Minibinder design against a Bradyrhizobium DUF6894 protein

The site on this DUF6894 domain-containing protein from Bradyrhizobium posed a mixed chemical problem. A β-strand offered backbone hydrogen bonds and several arginines, while the helix beside it presented nonpolar side chains among polar ones. A binder had to fit both surfaces. All structures here were modeled, so every effect on binding is a prediction rather than a measurement.

Target sequence: MRRYFFDQREGDEMIPDEQGIDLVSLEAMQHEATLALAHLAKDEVRRCTIDAPARRLAINVRDEGGPVLRATFTFEIRRFQ

Starting design: GVYIEIALDEYGNLKELVITYLDEDGDPVEVIFSFEVEQEDEEYKKNLIKVEKVEVKLTPDGLEITIILRIGNEEIKFEFIYPGVKEEEEQ

A model of the two together, with the target as the first chain:
């Protein structure tokens, strides 16, 4: 079992995870990271339904040895002519 | 018309989803969702983010988009409406 910290990035703002989560495997950590990113993405898309500028969202996972995974979501509405 | 394009990685995980439709002036609009996961051990990327459903419907309120992603045993549902050409009525 290893403790992982799931820091959230929303554009230029970073929200550190000061508590962390003890997880039994690398696969469990990947699952938590992707699930966390998907929830951020859902909130961002809902927020952007009024033409707000898109932001880059990320979950940066670290353990006691440093960074181990980065999951990134980008949402964009692009108009052509 | 509405076009839906889905790009997957070599394990079938979602990388990019593009929904293209015409706005009220007849100009193309792309709605782009992009996901990326970076880690040193690529072998554990088998089952990260799968697309279960993408459904787009033109309604009087706008372009309704429903996306269901599967992450492990969980489903994440995106539901939203973009004002668009449709329904925009013609007078």
């Amino acid at each position: 079992m290893r403790r992982y910290f799931f820091d959230q990035r929303e554009g230029d703002e970073m929200i550190p995870d000061e508590q962390g989560i003890d997880l039994v495997s690398l696969e469990a950590m990947q699952h938590e990271a992707t699930l966390a990113l998907a929830h951020l993405a859902k909130d961002e898309v809902r927020r952007c339904t009024i033409d707000a500028p898109a932001r880059r969202l990320a979950i940066n996972v670290r353990d006691e040895g440093g960074p181990v995974l980065r999951a990134t979501f980008t949402f964009e509405i692009r108009r052509f002519q | 018309g509405v076009y839906i394009e889905i790009a997957l990685d070599e394990y079938g995980n979602l990388k990019e989803l593009v929904i293209t439709y015409l706005d009220e002036d007849g100009d193309p609009v792309e709605v782009i969702f992009s996901f990326e996961v970076e880690q040193e051990d690529e072998e554990y990327k088998k089952n990260l983010i799968k697309v279960e459903k993408v459904e787009v419907k033109l309604t009087p309120d706008g372009l309704e988009i429903t996306i269901i992603l599967r992450i492990g045993n969980e489903e994440i549902k995106f539901e939203f409406i973009y004002p668009g050409v449709k329904e925009e009525e013609e007078q």

The 91-residue minibinder began with its third strand, around residues 28 to 38, paired with the target strand, and its fifth and sixth strands against the helix. A script chose the mutations, and each step was compared with the working design, the best so far. Residues belong to the binder unless called the target's.

Step 1. I32F/F78Y/Y82F altered Ile32, backbone-bonded to target Glu76; Phe78, which lay against target Ala41, Lys42 and Val45; and Tyr82, against target Phe75 and Ile77. The set was predicted to be tolerated, without gain, and was not kept. Phe32 added contact with target Thr74, and Tyr78 hydrogen-bonded to the backbone of target Ala38. Losses of target Val45 by Tyr78 and target Phe75 by Phe82 may have offset this.

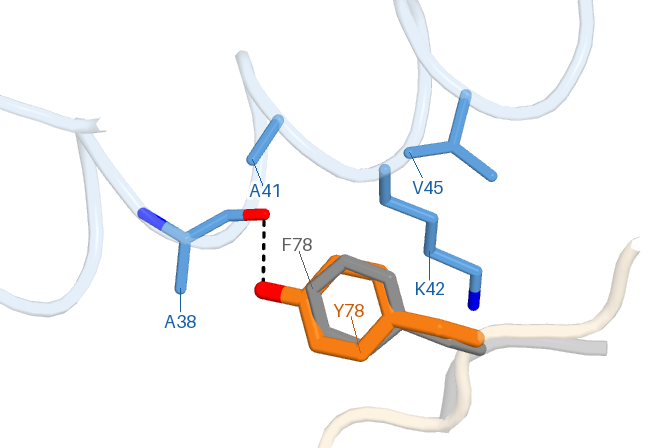
F78Y beside target Ala38, Ala41, Lys42 and Val45, with the old side chain gray, the new one orange and target residues blue. Throughout, dashed lines are the polar contacts of just the one model drawn; the text goes by what most predictions agree on, which may be fewer bonds.

Step 2. In L48R/K77R/Y82F, Leu48 had grazed target Gln30 and Thr34, Lys77 had made a backbone hydrogen bond with target Lys42, and Tyr82 had met target Phe75 and Ile77. Affinity was expected to fall. Phe82 kept both partners, but Arg48 only brushed target Gln30, Arg77 made no lasting contact, and Phe33 lost target Val45. Weaker contact along the helix was a plausible cause.

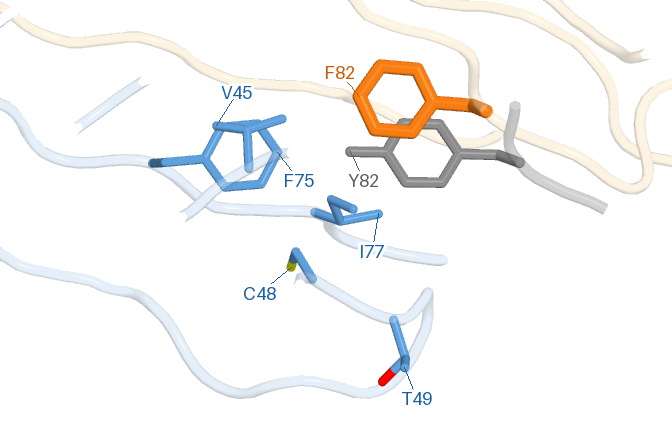
Y82F with target Val45, Cys48, Phe75 and Ile77.

Step 3. S34L/F35I/G72T changed Ser34, backbone-paired with target Thr74; Phe35, against target Ala41 and Phe73; and Gly72, just within reach of target His31. The computed affinity was essentially unchanged, and the starting design stayed. Leu34 preserved the pairing, which uses main-chain atoms, and Ile35 held target Phe73. Closer contact between Thr72 and target His31 may have balanced several losses, including target Ala41.

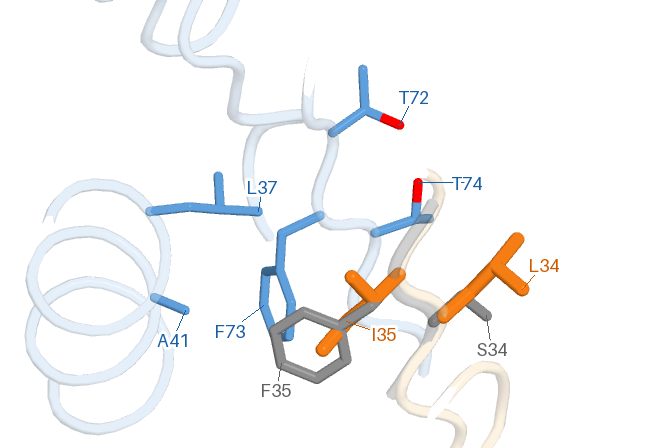
F35I and S34L near target Leu37, Ala41, Phe73 and Thr74.

Step 4. L58K replaced a fourth-strand leucine that had no persistent contact with the target. This mutation was predicted to be advantageous and entered the working design. Lys58 made no lasting contact either, so the interface did not explain the gain.

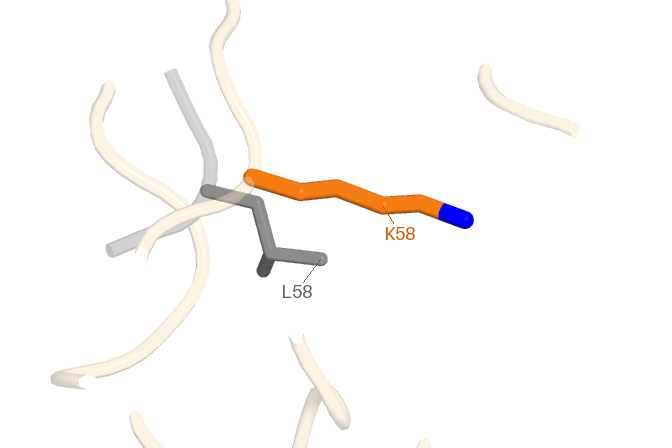
L58K, with no target residue close enough to draw.

Step 5. E30D/E74K/F78L involved Glu30, which formed backbone and salt-bridge links to target Arg78 and leaned on target Phe80; Glu74, against target Leu35; and Phe78, against target Ala41, Lys42 and Val45. Together they were expected to reduce affinity. Lys74 kept its contact, but Asp30 retained only the backbone bond and Leu78 only target Lys42. Both smaller side chains probably lacked reach, though their effects could not be separated.

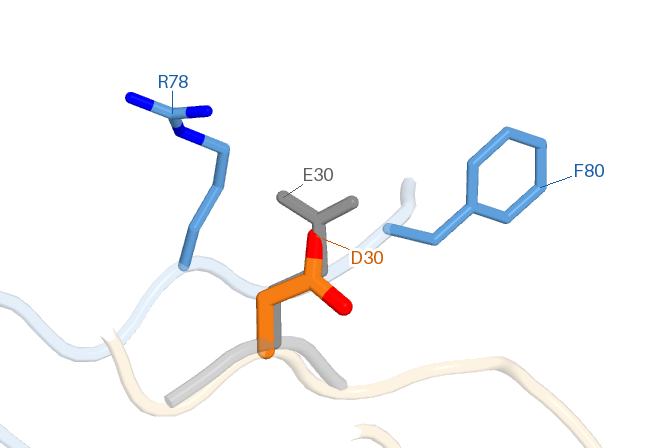
E30D beside target Arg78 and Phe80.

Step 6. V31D/F35M/I49K replaced three nonpolar contacts: Val31 with target Phe75, Phe35 with target Leu37 and Phe73, and Ile49 with target Thr34. The prediction was severely damaging. The binder could no longer be placed reliably, leaving no new contacts to interpret. Burying charge at positions 31 and 49 was a likely liability, since charged groups shed water at great cost.

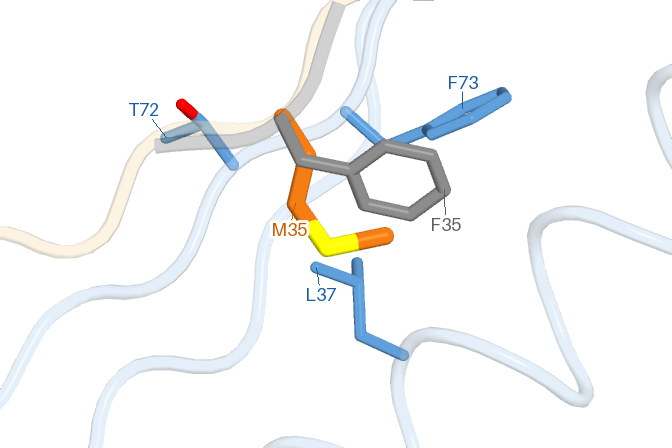
F35M with target Leu37, Thr72 and Phe73.

Step 7. D27N removed the charge from Asp27, which only skimmed target Phe80. It was predicted to be tolerated but no better, and was set aside. Asn27 lightly touched target Phe80 and Gln81, while Val37 gained target Ala71 and Tyr44 gained target Gln30. This edge position apparently contributed little.

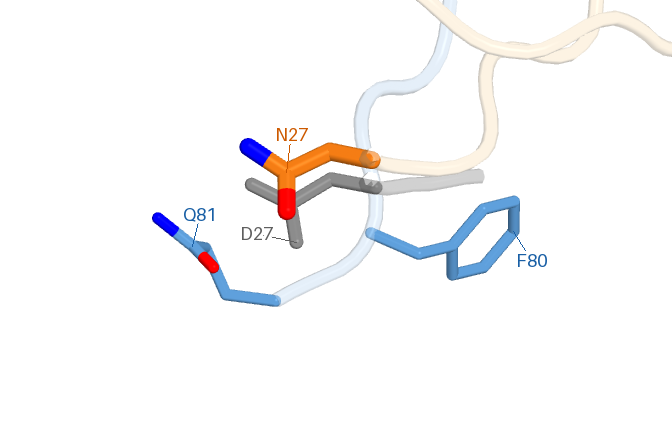
D27N near target Phe80 and Gln81.

Step 8. Y21A/F35L/F78Y changed Tyr21, in faint contact with target Ile50; Phe35, against target Leu37 and Phe73; and Phe78, against target Ala41, Lys42 and Val45. This combination was predicted to be damaging. Ala21 lost its contact, Leu35 lost target Leu37, and Tyr78 lost target Lys42. Because Tyr78 and a nonaromatic residue at 35 had each appeared in tolerated sets, suspicion fell partly on removing the ring at 21, perhaps a support for the binder's fold.

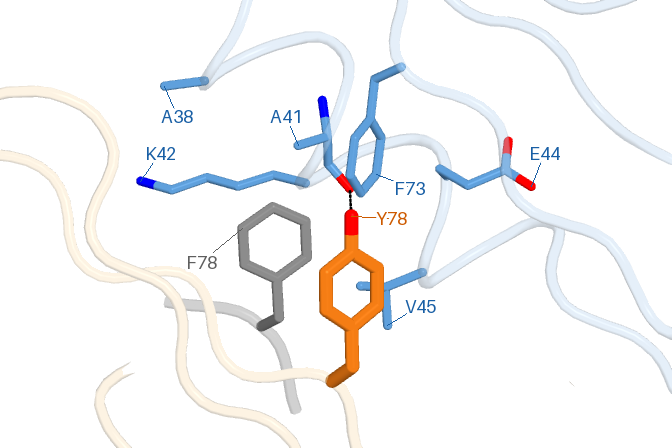
F78Y among target Ala38, Ala41, Lys42, Val45 and Phe73.

Step 9. F33L/V37I altered two residues of the pairing strand: Phe33, which met target Val45, Phe73 and Phe75, and Val37, which met target Leu69. Little change in affinity was expected, and the pair was not retained. Leu33 gave up target Val45 but held both phenylalanines, and Ile37 held target Leu69. Position 33 evidently did not need an aromatic ring.

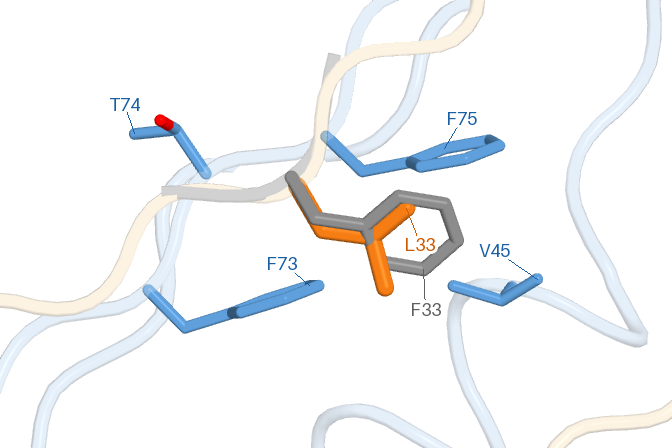
F33L with target Val45, Phe73 and Phe75.

Step 10. F33Q/E36S/F78L changed Phe33, against target Val45, Phe73 and Phe75; Glu36, backbone-paired with target Thr72; and Phe78, against target Ala41, Lys42 and Val45. A large drop in affinity was predicted. Ser36 kept its pairing and Gln33 still reached both phenylalanines, but Gln33 and Leu78 each lost target Val45. Leu33 had offered the same contacts as Gln33, so a polar amide in this nonpolar patch was a likely problem, possibly compounded by Leu78.

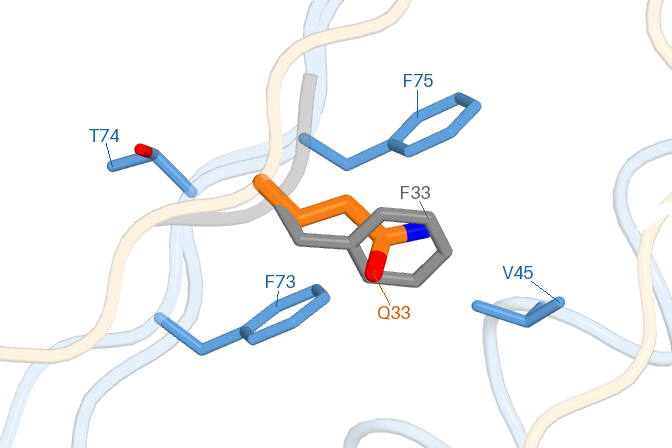
F33Q with target Val45, Phe73 and Phe75.

Step 11. P28L/F33L/I76V replaced Pro28, which backbone-bonded to and rested on target Phe80; Phe33, against target Val45, Phe73 and Phe75; and Ile76, against target Leu35, Ala38 and Lys42. The trio was expected to enhance affinity and was carried forward. Leu28 kept the proline's contacts, Leu33 lost target Val45, Val76 lost target Leu35, and Asp27 gained target Gln81. Leucine may have suited the strand better than proline, but no mutation was isolated and the contacts gave no clear explanation.

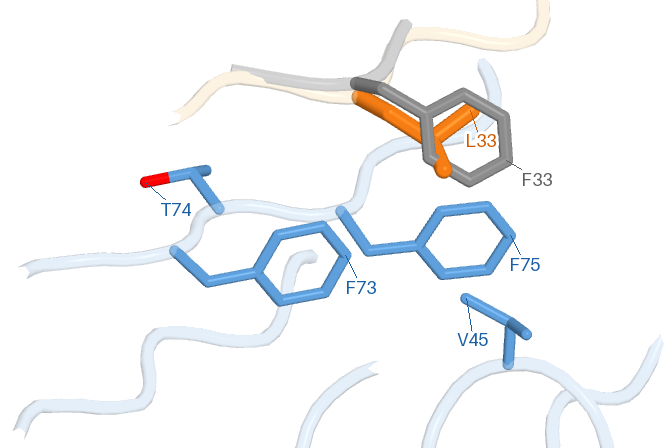
F33L beside target Val45, Phe73, Thr74 and Phe75.

Step 12. D25I/L33V changed Asp25, a loop residue without a regular target partner, and Leu33, against target Phe73 and Phe75. The result was a predicted reduction in affinity. Ile25 found no partner and Val33 kept both, so the contacts did not account for it. Valine may have filled the patch less well, or isoleucine may have suited the loop poorly.

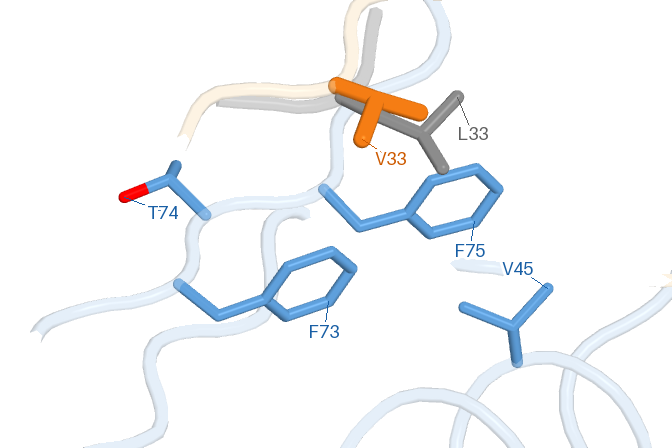
L33V near target Val45, Phe73 and Phe75.

Step 13. V29I/D41E/V76A involved Val29, against target Arg79; Asp41, grazing target Leu26; and Val76, against target Ala38 and Lys42. These mutations were predicted to be damaging. Ile29 kept its partner and Glu41 met target Leu26 more fully, but Ala76 scarcely reached target Ala38. Phe35 also lost target Leu37, and Phe78 traded target Val45 for Ala38. Alanine was probably too small where isoleucine and valine had served.

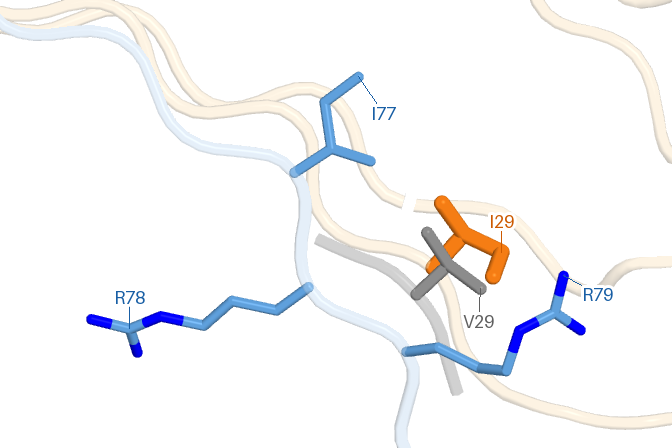
V29I with target Ile77, Arg78 and Arg79.

Step 14. D27N recurred, with Asp27 now salt-bridged to target Arg79 and touching target Gln81. The predicted effect was neutral, and aspartate stayed. Asn27 kept only the contact with target Gln81, while Tyr44 gained a backbone hydrogen bond with target Gln30. The salt bridge seemed dispensable, as ion pairs exposed to water often are.

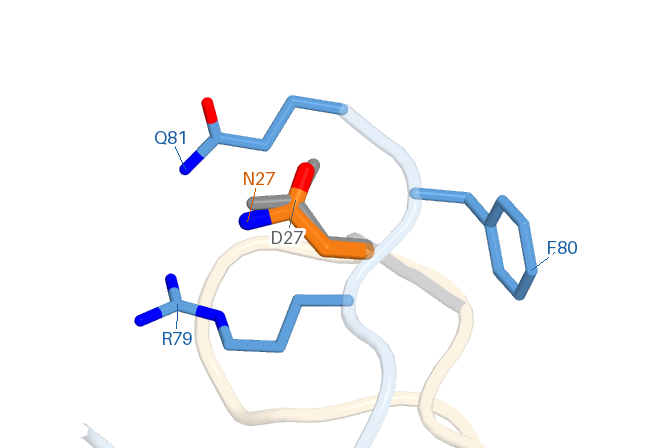
D27N beside target Arg79, Phe80 and Gln81.

Step 15. Y21F/G26N changed Tyr21 and Gly26, neither of which had a sustained target contact. The pair was predicted to be advantageous and joined the working design. The new residues also stayed clear of the target, but Glu42 gained target Leu26, and Tyr44 gained target Leu69 and a hydrogen bond to target Thr34. The benefit was presumably indirect, perhaps through better seating of that loop.

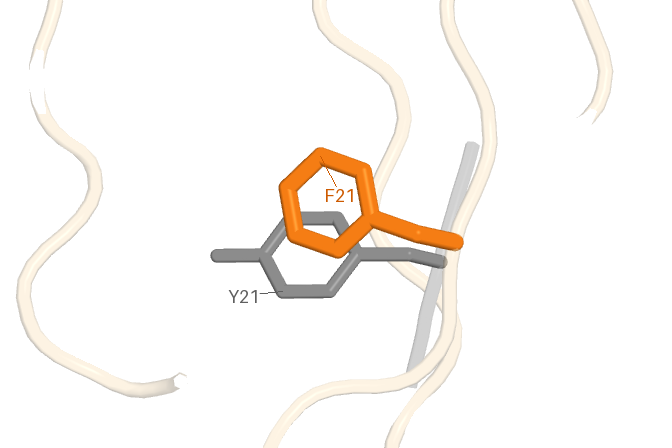
Y21F, with no target residue near enough to show.

Step 16. V31T/Q39P/I71N replaced Val31, against target Phe75; Gln39, which hydrogen-bonded to target Gln30 and touched target Leu69; and Ile71, against target Thr34 and Leu35. Affinity was expected to fall sharply. Thr31 kept its contact and Asn71 added hydrogen bonds to target His31 and Thr34. However, Pro39 lost the bond to target Gln30, and Glu42, Tyr44 and Lys45 each lost a hold on the helix. The new bonds probably could not repay a disturbed loop and polar groups at nonpolar contacts.

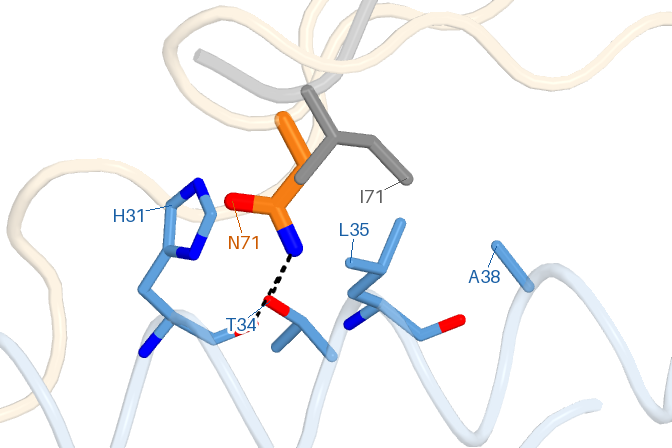
I71N with target His31, Thr34, Leu35 and Ala38.

Step 17. D25N/F35A changed Asp25, by now salt-bridged to target Arg79, and Phe35, against target Leu37 and Phe73. Modeling predicted the pair to be damaging. Asn25 lost the bridge, Ala35 only brushed target Thr72 and Phe73, and the loop at 42 to 44 rearranged its contacts. Alanine likely left a gap that isoleucine could fill in step 3, although the lost charge may also have mattered.

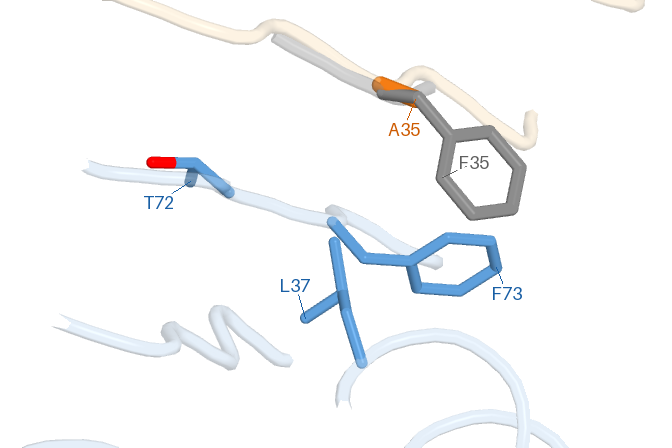
F35A near target Leu37, Thr72 and Phe73.

The best design was that of step 15, carrying Y21F/G26N/P28L/F33L/L58K/I76V. It was predicted to bind far better than the starting design, with a confidently modeled interface.

Final design: GVYIEIALDEYGNLKELVITFLDEDNDLVEVILSFEVEQEDEEYKKNLIKVEKVEVKKTPDGLEITIILRIGNEEVKFEFIYPGVKEEEEQ

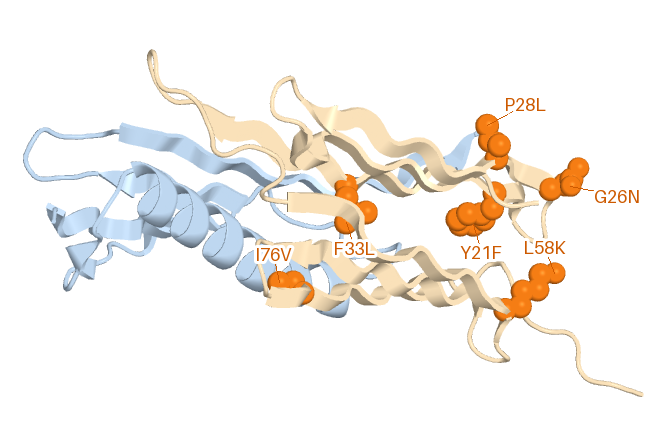
The final complex, with the target pale blue, the binder pale orange and side chains that differ from the start as orange spheres.

The predictions favored a binder strand paired through residues 28 to 38 with target Arg70 to Phe80, with a nonpolar inner face. That meant valine at 31 against target Phe75, leucine or phenylalanine at 33 against target Phe73 and Phe75, and a bulky hydrophobe at 35, preferably phenylalanine. Along the helix, the favored design placed isoleucines at 49 and 71 by target Thr34, valine at 76 by target Ala38, and an aromatic ring at 78 by target Ala41, Lys42 and Val45. Phe80 and Tyr82 extended that surface to target Ile77, while Gln39 and Tyr44 hydrogen-bonded near target Gln30. Glutamates at 30 and 38 reached target Arg78 and Arg70, and aspartates met target Arg79, though the charge at 27 was optional.

The predictions disfavored sets that put polar or charged groups at 31, 33, 49 or 71, proline at 39, or smaller side chains such as Asp30, Val33, Ala35, Ala76 and Leu78. These cautions all came from combined mutations, so individual blame remained uncertain. Gains also came from residues outside the interface, and added hydrogen bonds did not ensure a better prediction.